The target is an N-acetylglucosaminyl transferase from Flavobacteriales.

Target sequence: MVLGGSLGARRINQLIEKELDFLLSQNIQIIWQCGKLYFDEYKKFDSINHPASITHHPSPKVTVLAFIDRMDLVYAAADIVISRSGASSVSELCIVGKPTIFIPSPNVAEDHQTKNAKAISDKSGAILIKESELENQFEAVFSDLISNESKQSELSQNIKKLALPNATKDIVEEIVKLIK

Starting minibinder sequence: SERLRELRAYSTLRRDMRRLISEAKKEKDKSRRRRIVSEMVAKLRDFARIQKDADYEAIDKLIDLIKRKFLQ

The predicted pose of the binder on its target:
């Protein structure tokens, strides 16, 4: 369900930690990629490593991972994704077509992550929450999304439409930037 | 499924190309750099075969750009 970037996102990790009781009250399972840098801090929330988690393991459960080797399998298993909106993440989520909440990083040059997320959300393909609005909006937005199958289907169908014309173009553009 | 295969191909290509481009930038021997470029080209062509909606012209243009950047 829940993802940071490949190295993790500090603010997303803080959000999931703060909201963990709320999220688990929604009768869900959480896959939390916290990143290698933060794993020692957050591994305590893993259902296997949390002192009470074995006795509460049946459901709901939390899986905390430093790194995900098979992102394709994790995306396929997820019902709802919380993610940064870097170009790579957006492209992958457009291909997989899952209901997504984007939380753009404000710390990237020229606000690229916000622009990427907004391009999707303007077409009803994802939900965008600015980092500055998380405290005010996250719980209401997540509760509405998890309980609304029609909204989930709408987001999934719309984000998929953005994948077909753009998938090759997006990866080509990313590679061109790397060549510089 | 088909969508899973496409996602795996996409994420694999991105990871491999980041690595290969970094290696090619650091490699000063022309023969070794040519081998790195050959691997990049092979991976791009394999990606194009897997994608249902692949833009082969865009892939070919990228291959030409890579050769110009690294094989001079």
């Amino acid at each position: 369900m829940v993802l940071g970037g490949s190295l993790g996102a500090r603010r997303i990790n803080q959000l999931i930690e703060k909201e963990l009781d709320f999220l688990l009250s929604q009768n869900i399972q959480i896959i939390w990629q916290c990143g290698k840098l933060y794993f020692d801090e957050y591994k305590k929330f893993d259902s296997i490593n949390h002192p009470a988690s074995i006795t509460h393991h049946p459901s709901p459960k939390v899986t905390v991972l430093a790194f995900i080797d098979r992102m394709d399998l994790v995306y396929a298993a997820a019902d709802i994704v919380i993610s940064r909106s870097g170009a790579s993440s957006v492209s992958e989520l457009c291909i997989v077509g899952k209901p997504t909440i984007f939380i753009p990083s404000p710390n990237v040059a020229e606000d690229h992550q916000t622009k990427n997320a907004k391009a999707i959300s303007d077409k009803s393909g994802a939900i965008l929450i600015k980092e500055s609005e998380l405290e005010n909006q996250f719980e209401a937005v997540f509760s509405d999304l998890i309980s609304n199958e029609s909204k989930q289907s709408e987001l999934s169908q719309n984000i998929k439409k953005l994948a077909l014309p753009n998938a090759t173009k997006d990866i080509v553009e990313e590679i061109v930037k790397l060549i510089k | 499924s088909e969508r899973l295969r496409e996602l795996r191909a996409y994420s694999t290509l991105r990871r491999d190309m980041r690595r290969l481009i970094s290696e090619a930038k650091k490699e000063k021997d022309k023969s070794r750099r040519r081998r790195i470029v050959s691997e990049m080209v092979a991976k791009l062509r394999d990606f194009a075969r897997i994608q249902k909606d692949a833009d082969y012209e865009a892939i070919d243009k990228l291959i030409d750009l890579i050769k110009r950047k690294f094989l001079q």

All structures, and the direction of every change in binding, are computational predictions that have not been checked by measurement.

The first design, L4→M + L65→Y, is expected to enhance affinity and becomes the running best. On binder helix 1, L4 only grazes target D72 and A76, whereas the more flexible methionine settles against A76. On helix 3, tyrosine keeps the leucine's contacts with target V176 and I179, and binder K25 and F70 gain interactions with I179. Closer packing at either site could account for the gain.

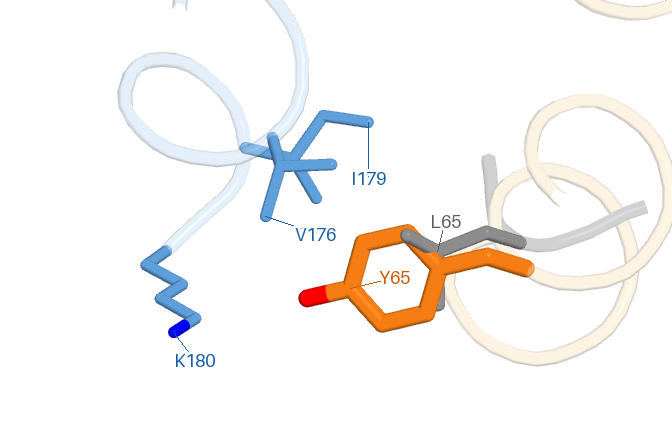
L65→Y beside target V176, I179 and K180, with the old side chain in gray, the new one in orange and target residues in blue. Only one of the repeated predictions is pictured each time, with dashes for its possible hydrogen bonds; the text follows the consensus of the predictions, so the two can differ.

Adding Y10→R + S11→L + M17→A, all on helix 1, gives a better predicted binder. Y10 lies against target S91, E92, A167 and I171, while arginine forms salt bridges with target E92 and E174. S11 scarcely reaches the target, but leucine covers its M71, D72 and Y75. A17 retains the methionine's contact with target I175. Charge pairing and added nonpolar burial are both plausible contributors, and all three edits are carried forward.

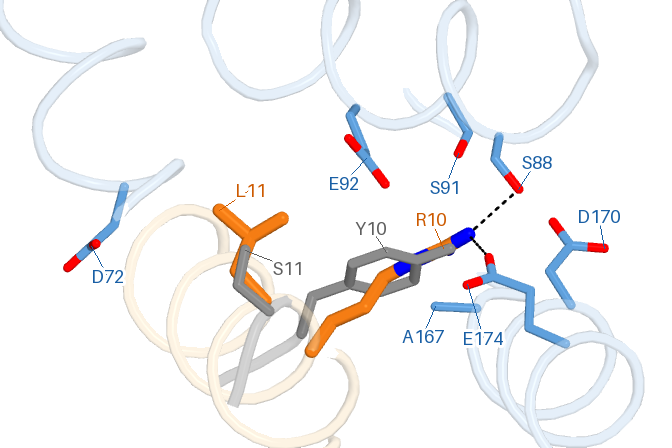
Y10→R and S11→L among target D72, S88, S91, E92, A167, D170 and E174.

L11→Q + L13→Y + Q51→M brings a large predicted loss. The design cannot be placed reliably on the target, so only the old contacts offer clues. Glutamine makes position 11 polar where leucine meets target M71 and Y75, and tyrosine may crowd the site of binder L13 against target I171 and I175. Q51, in a binder loop, has only marginal contact to lose.

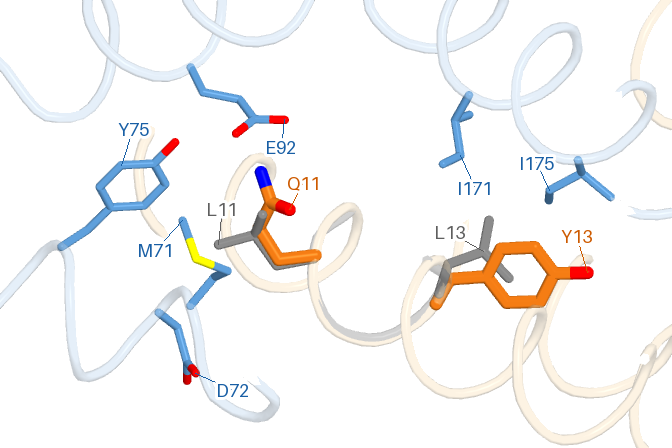
L11→Q and L13→Y, superimposed on the earlier design's pose, with target M71, D72, Y75, E92, I171 and I175.

R3→K + L62→Q is expected to reduce affinity sharply. At binder position 3, either basic side chain just brushes target I95. On helix 3, L62 spans target V172 and I175, but glutamine keeps only V172, and binder L13 also loses target I175. A polar amide on this hydrophobic surface is the likelier cause, although the edits are not tested separately.

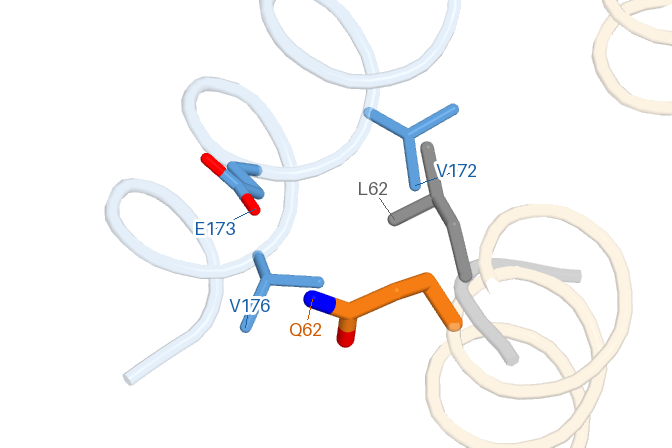
L62→Q near target V172, E173 and V176, with the old binder superimposed on the new pose.

With L11→Q + R18→A, the design is a poorer predicted binder. Glutamine gives up the leucine's packing against target M71, D72 and Y75, and alanine hardly reaches target L178, on which the long arginine rests. The salt bridge from binder R14 to target E92 also disappears. Helix 1 appears to need the reach and nonpolar surface of at least one of the replaced residues.

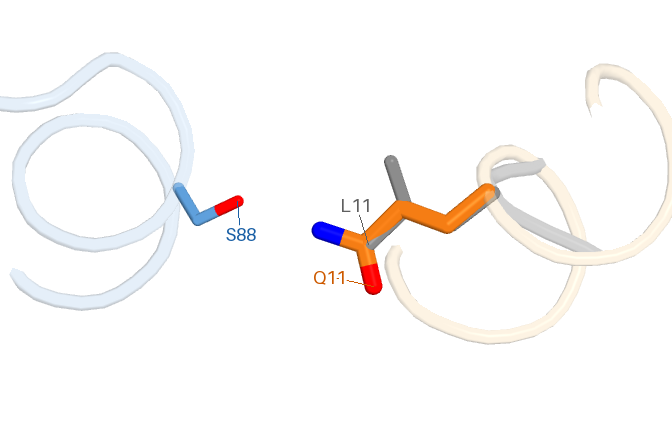
L11→Q near target S88, with the old binder superimposed on the new pose.

R10→Y + R14→L produces a large predicted loss. In the running best, both arginines pair with target E92 and E174. Tyrosine instead lies against target L164, A167, D170 and I171, and leucine against I171 and E174, while binder L11 loses target M71 and D72. Neutral packing seems a poor substitute for positive charge beside these glutamates.

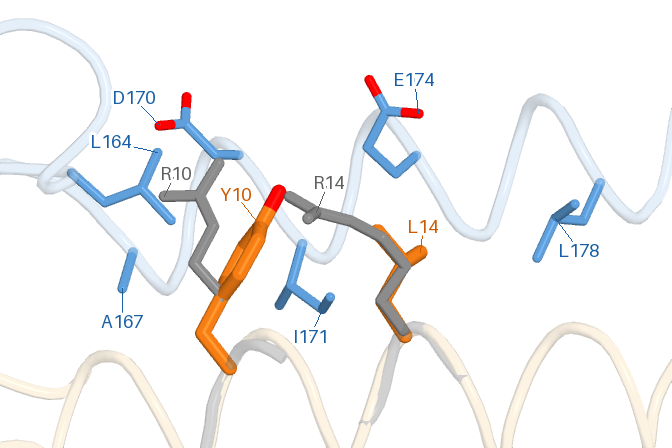
R10→Y and R14→L with target L164, A167, D170, I171, E174 and L178, the old binder superimposed on the new pose.

The design carrying R8→W + R18→Y + Y65→I is a much poorer predicted binder. The original side chains contact target D72, L178 and the V176/I179 pair, respectively, and no dependable arrangement emerges for their replacements. Exchanging flexible, charged arginines for bulky rings may disturb helix 1, but the contacts cannot identify the cause.

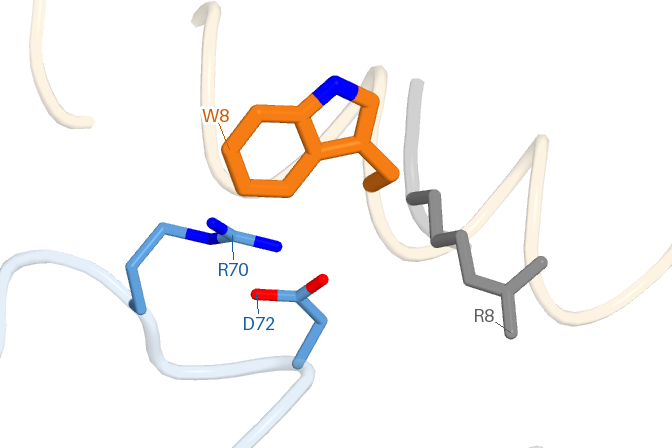
R8→W beside target R70 and D72.

R8→Y + L13→R + R14→I is expected to reduce affinity greatly. The binding geometry becomes uncertain, leaving the old contacts as the only guide. The edits put a charge where binder L13 meets the hydrophobic target residues I171 and I175, and remove one where R14 pairs with target E92 and E174. Either mismatch could be costly, as could replacing the arginine next to target D72.

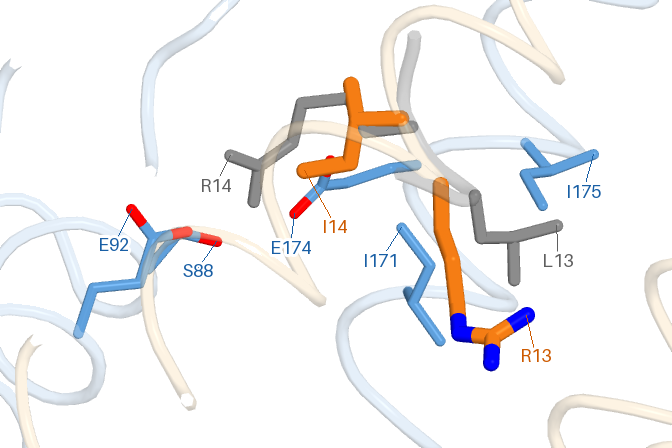
R14→I and L13→R, superimposed on the earlier design's pose, with target S88, E92, I171, E174 and I175.

E6→M + Q51→M yields a large predicted gain, and both edits enter the running best. On helix 1, E6 has no persistent partner, whereas methionine reaches target L164. Loop position 51 only skims target A167 and T168 before and after. Binder M4 and L7 also regain contact with target A76 and Y75, respectively. The new hydrophobic contact, perhaps helped by removing a negative charge near an acidic surface, suggests a role for M6, though its effect is not isolated.

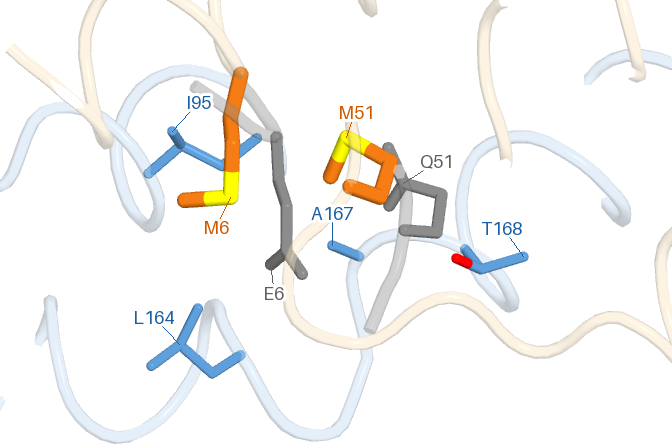
Q51→M and E6→M with target I95, L164, A167 and T168.

K25→W + L44→F + D55→Q leaves predicted affinity essentially unchanged, and the running best stands. Tryptophan still rests on target I179 but loses the lysine's hydrogen bonds to the backbone of target L178 and I179. On helix 2, phenylalanine turns a marginal contact with target I175 into packing, and loop position 55 stays against target T168. The gains and losses may cancel.

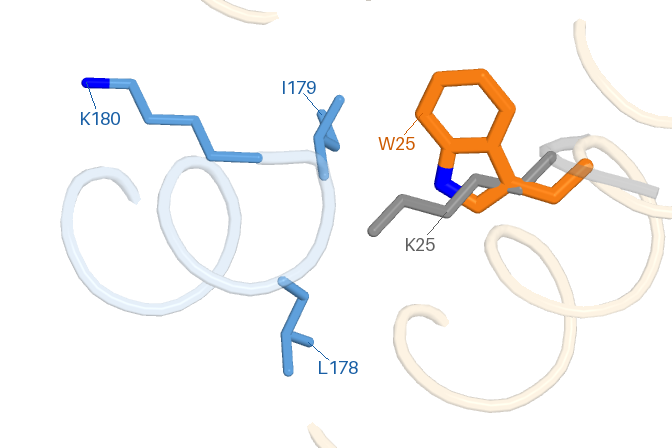
K25→W beside target L178, I179 and K180.

V41→I + F47→Y, both on helix 2, makes a poorer predicted binder. Position 41 has no lasting target contact in either form, and both rings at position 47 lie against target T168 and I171. Binder R10, however, loses its salt bridge to target E92 and gains a hydrogen bond to the backbone of target A167. The added hydroxyl may therefore act indirectly, by redirecting that arginine.

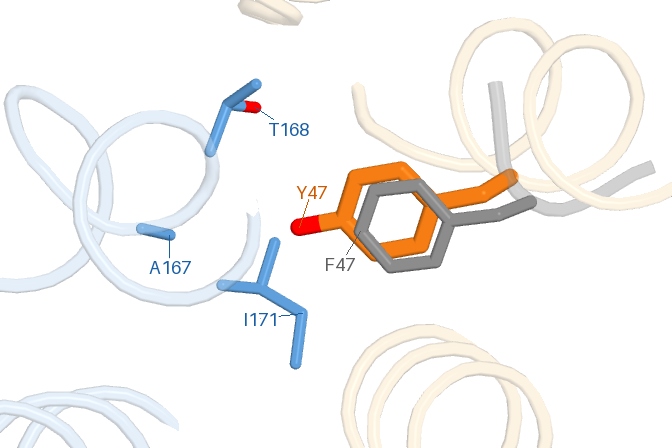
F47→Y beside target A167, T168 and I171.

For D55→L + F70→I, the predicted loss is large. In the binder loop, D55 sits against target T168, and on helix 3, F70 sits against target I179. Neither replacement maintains a contact, and binder R10 loses its salt bridge to target E174. Hydrophobicity alone appears insufficient: aspartate may help shape the loop, and isoleucine lacks the reach of phenylalanine.

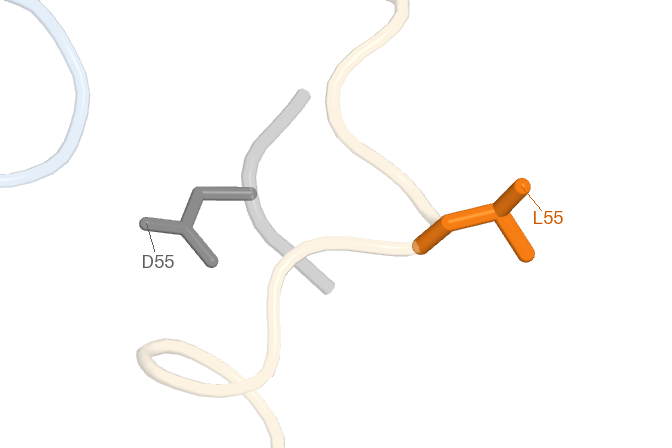
D55→L, with the old binder superimposed on the new pose and no target residue within drawing range.

R3→F + L13→W is expected to reduce affinity severely. In the running best, R3 donates a hydrogen bond to the backbone of target I95 and lies along target K160 despite their like charges. Phenylalanine cannot make that bond, and tryptophan may be too large for the leucine's place against target I171 and I175. Without a trustworthy model of the new complex, both explanations remain tentative.

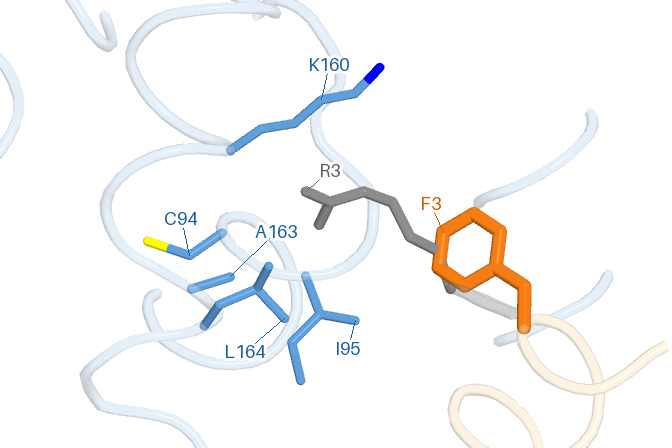
R3→F, superimposed on the earlier design's pose, with target C94, I95, K160, A163 and L164.

L7→H + R10→L + F47→L gives a far poorer predicted binder, whose placement is unresolved. Histidine brings polarity to the site where L7 nestles among target D72, Y75, E92 and V96. Leucine cannot reproduce the hydrogen bonds of R10 to target S88 and S91, or its salt bridges, and position 47 loses the ring that covers target T168 and I171. Any of these changes could contribute.

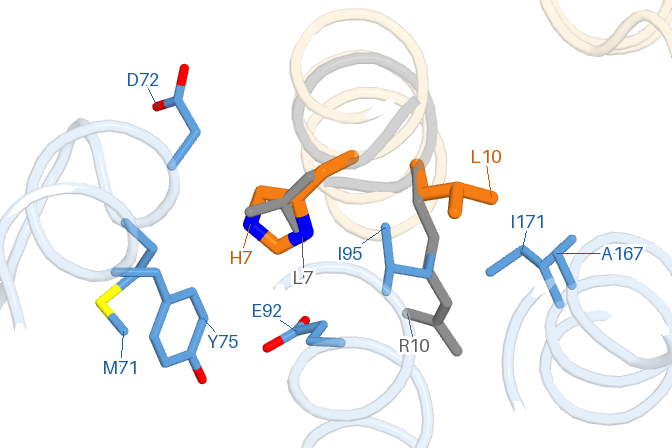
L7→H and R10→L, superimposed on the earlier design's pose, with target M71, D72, Y75, E92, I95, A167 and I171.

T12→S + D53→G + A58→L is expected to enhance affinity and is carried forward. On helix 3, A58 hardly reaches target V172, while leucine extends across target T168, K169 and V172. Glycine surrenders the contacts of loop residue D53 with target L164 and A167, yet binder M51 now meets A167 and D55 gains a backbone hydrogen bond to target T168. Position 12 remains without a stable partner. Better filling by leucine, a more adaptable loop, or both may explain the gain.

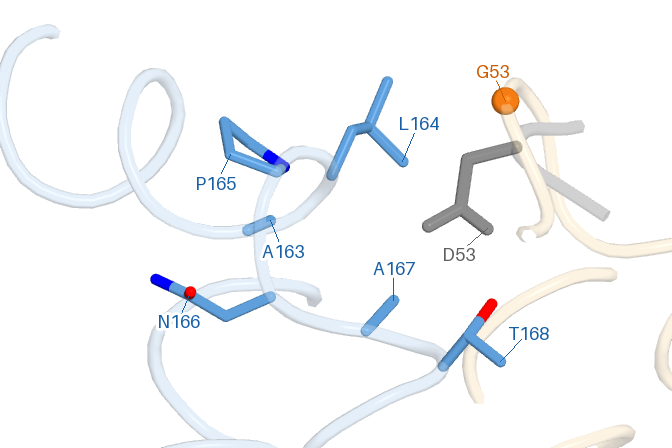
D53→G beside target A163, L164, P165, N166, A167 and T168.

R10→Y + Y65→L + L71→G results in a predicted loss. Tyrosine at position 10 packs broadly and forms a hydrogen bond with target D170, but forfeits the salt bridges to target E92 and E174. Binder position 65 touches target I179 either way, and loop position 71 has no consistent contact before or after. The missing charge is the most evident explanation, although the binder's M51 contact and D55 hydrogen bond also disappear.

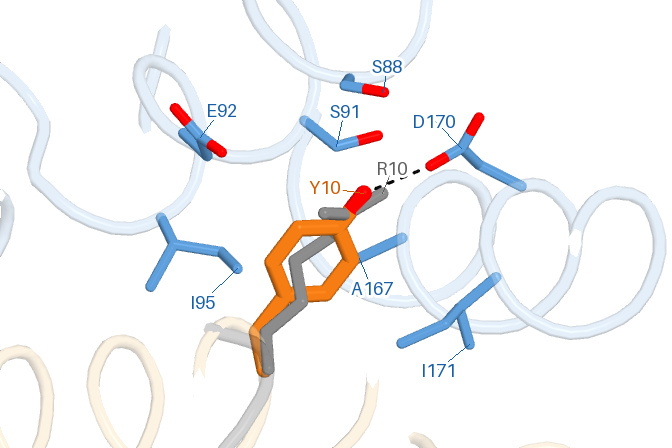
R10→Y among target S88, S91, E92, I95, A167, D170 and I171.

R10→Y + R14→L, now made on the updated running best, is expected to reduce affinity greatly. Tyrosine keeps a hydrogen bond to target S91, and leucine lies against target I171 and E174, but neither can form a salt bridge, and the hydrogen bonds to target S88 are gone. The loss is larger than in the preceding design, which retains binder R14, suggesting that this arginine matters in its own right.

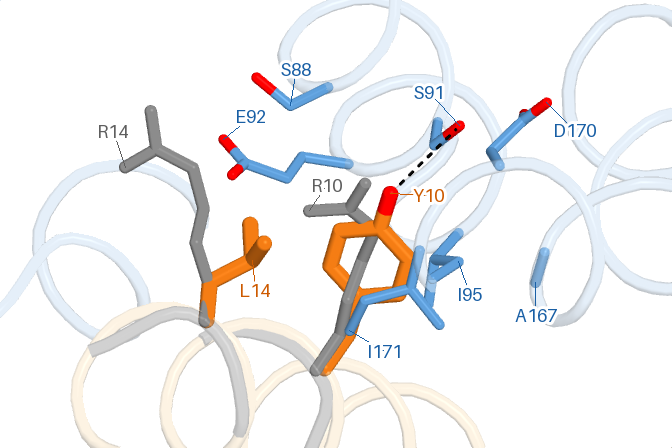
R10→Y and R14→L among target S88, S91, E92, I95, A167, D170 and I171.

The best design overall combines L4→M + E6→M + Y10→R + S11→L + T12→S + M17→A + Q51→M + D53→G + A58→L + L65→Y. It is a far better predicted binder than the starting design, and its interface is modelled with confidence.

Final sequence: SERMRMLRARLSLRRDARRLISEAKKEKDKSRRRRIVSEMVAKLRDFARIMKGADYELIDKLIDYIKRKFLQ

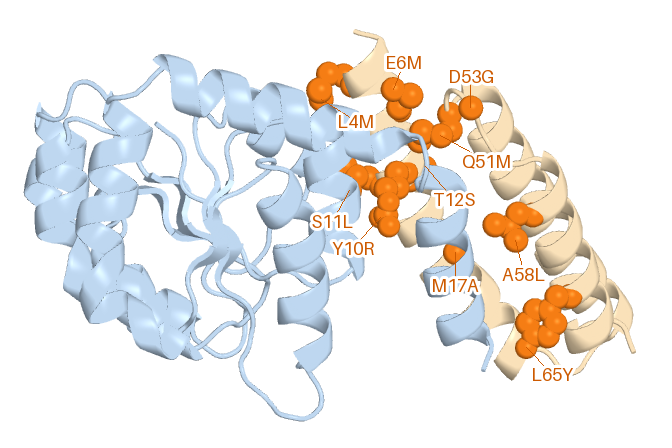
The whole final complex, with the target in pale blue, the binder in pale orange and side chains that differ from the start as orange spheres.

Against this target, the predictions favor a positively charged center flanked by fitted hydrophobic side chains. Binder positions 10 and 14 favor arginines, which together engage target E92, E174, S88 and S91. On one flank, binder M4, L7 and L11 cover the target surface formed by M71, D72, Y75, A76 and V96, while binder M6 reaches target L164. On the other, binder L13, A17, I21, F47, L58, L62, Y65 and F70 follow the target helix from T168 to I179, with leucine preferred at 13 and 62. Binder R3, K25 and D55 add hydrogen bonds involving backbone atoms.

The predictions disfavor neutralizing the central arginines, placing glutamine at binder position 11 or 62, putting a charge or large ring at 13, and giving up the contacts at 55 and 70. Because every design combines edits, these preferences are inferences. They point toward adding nonpolar reach where the binder falls short of the target, as at positions 6, 11 and 58, while preserving the charge pairing at the center.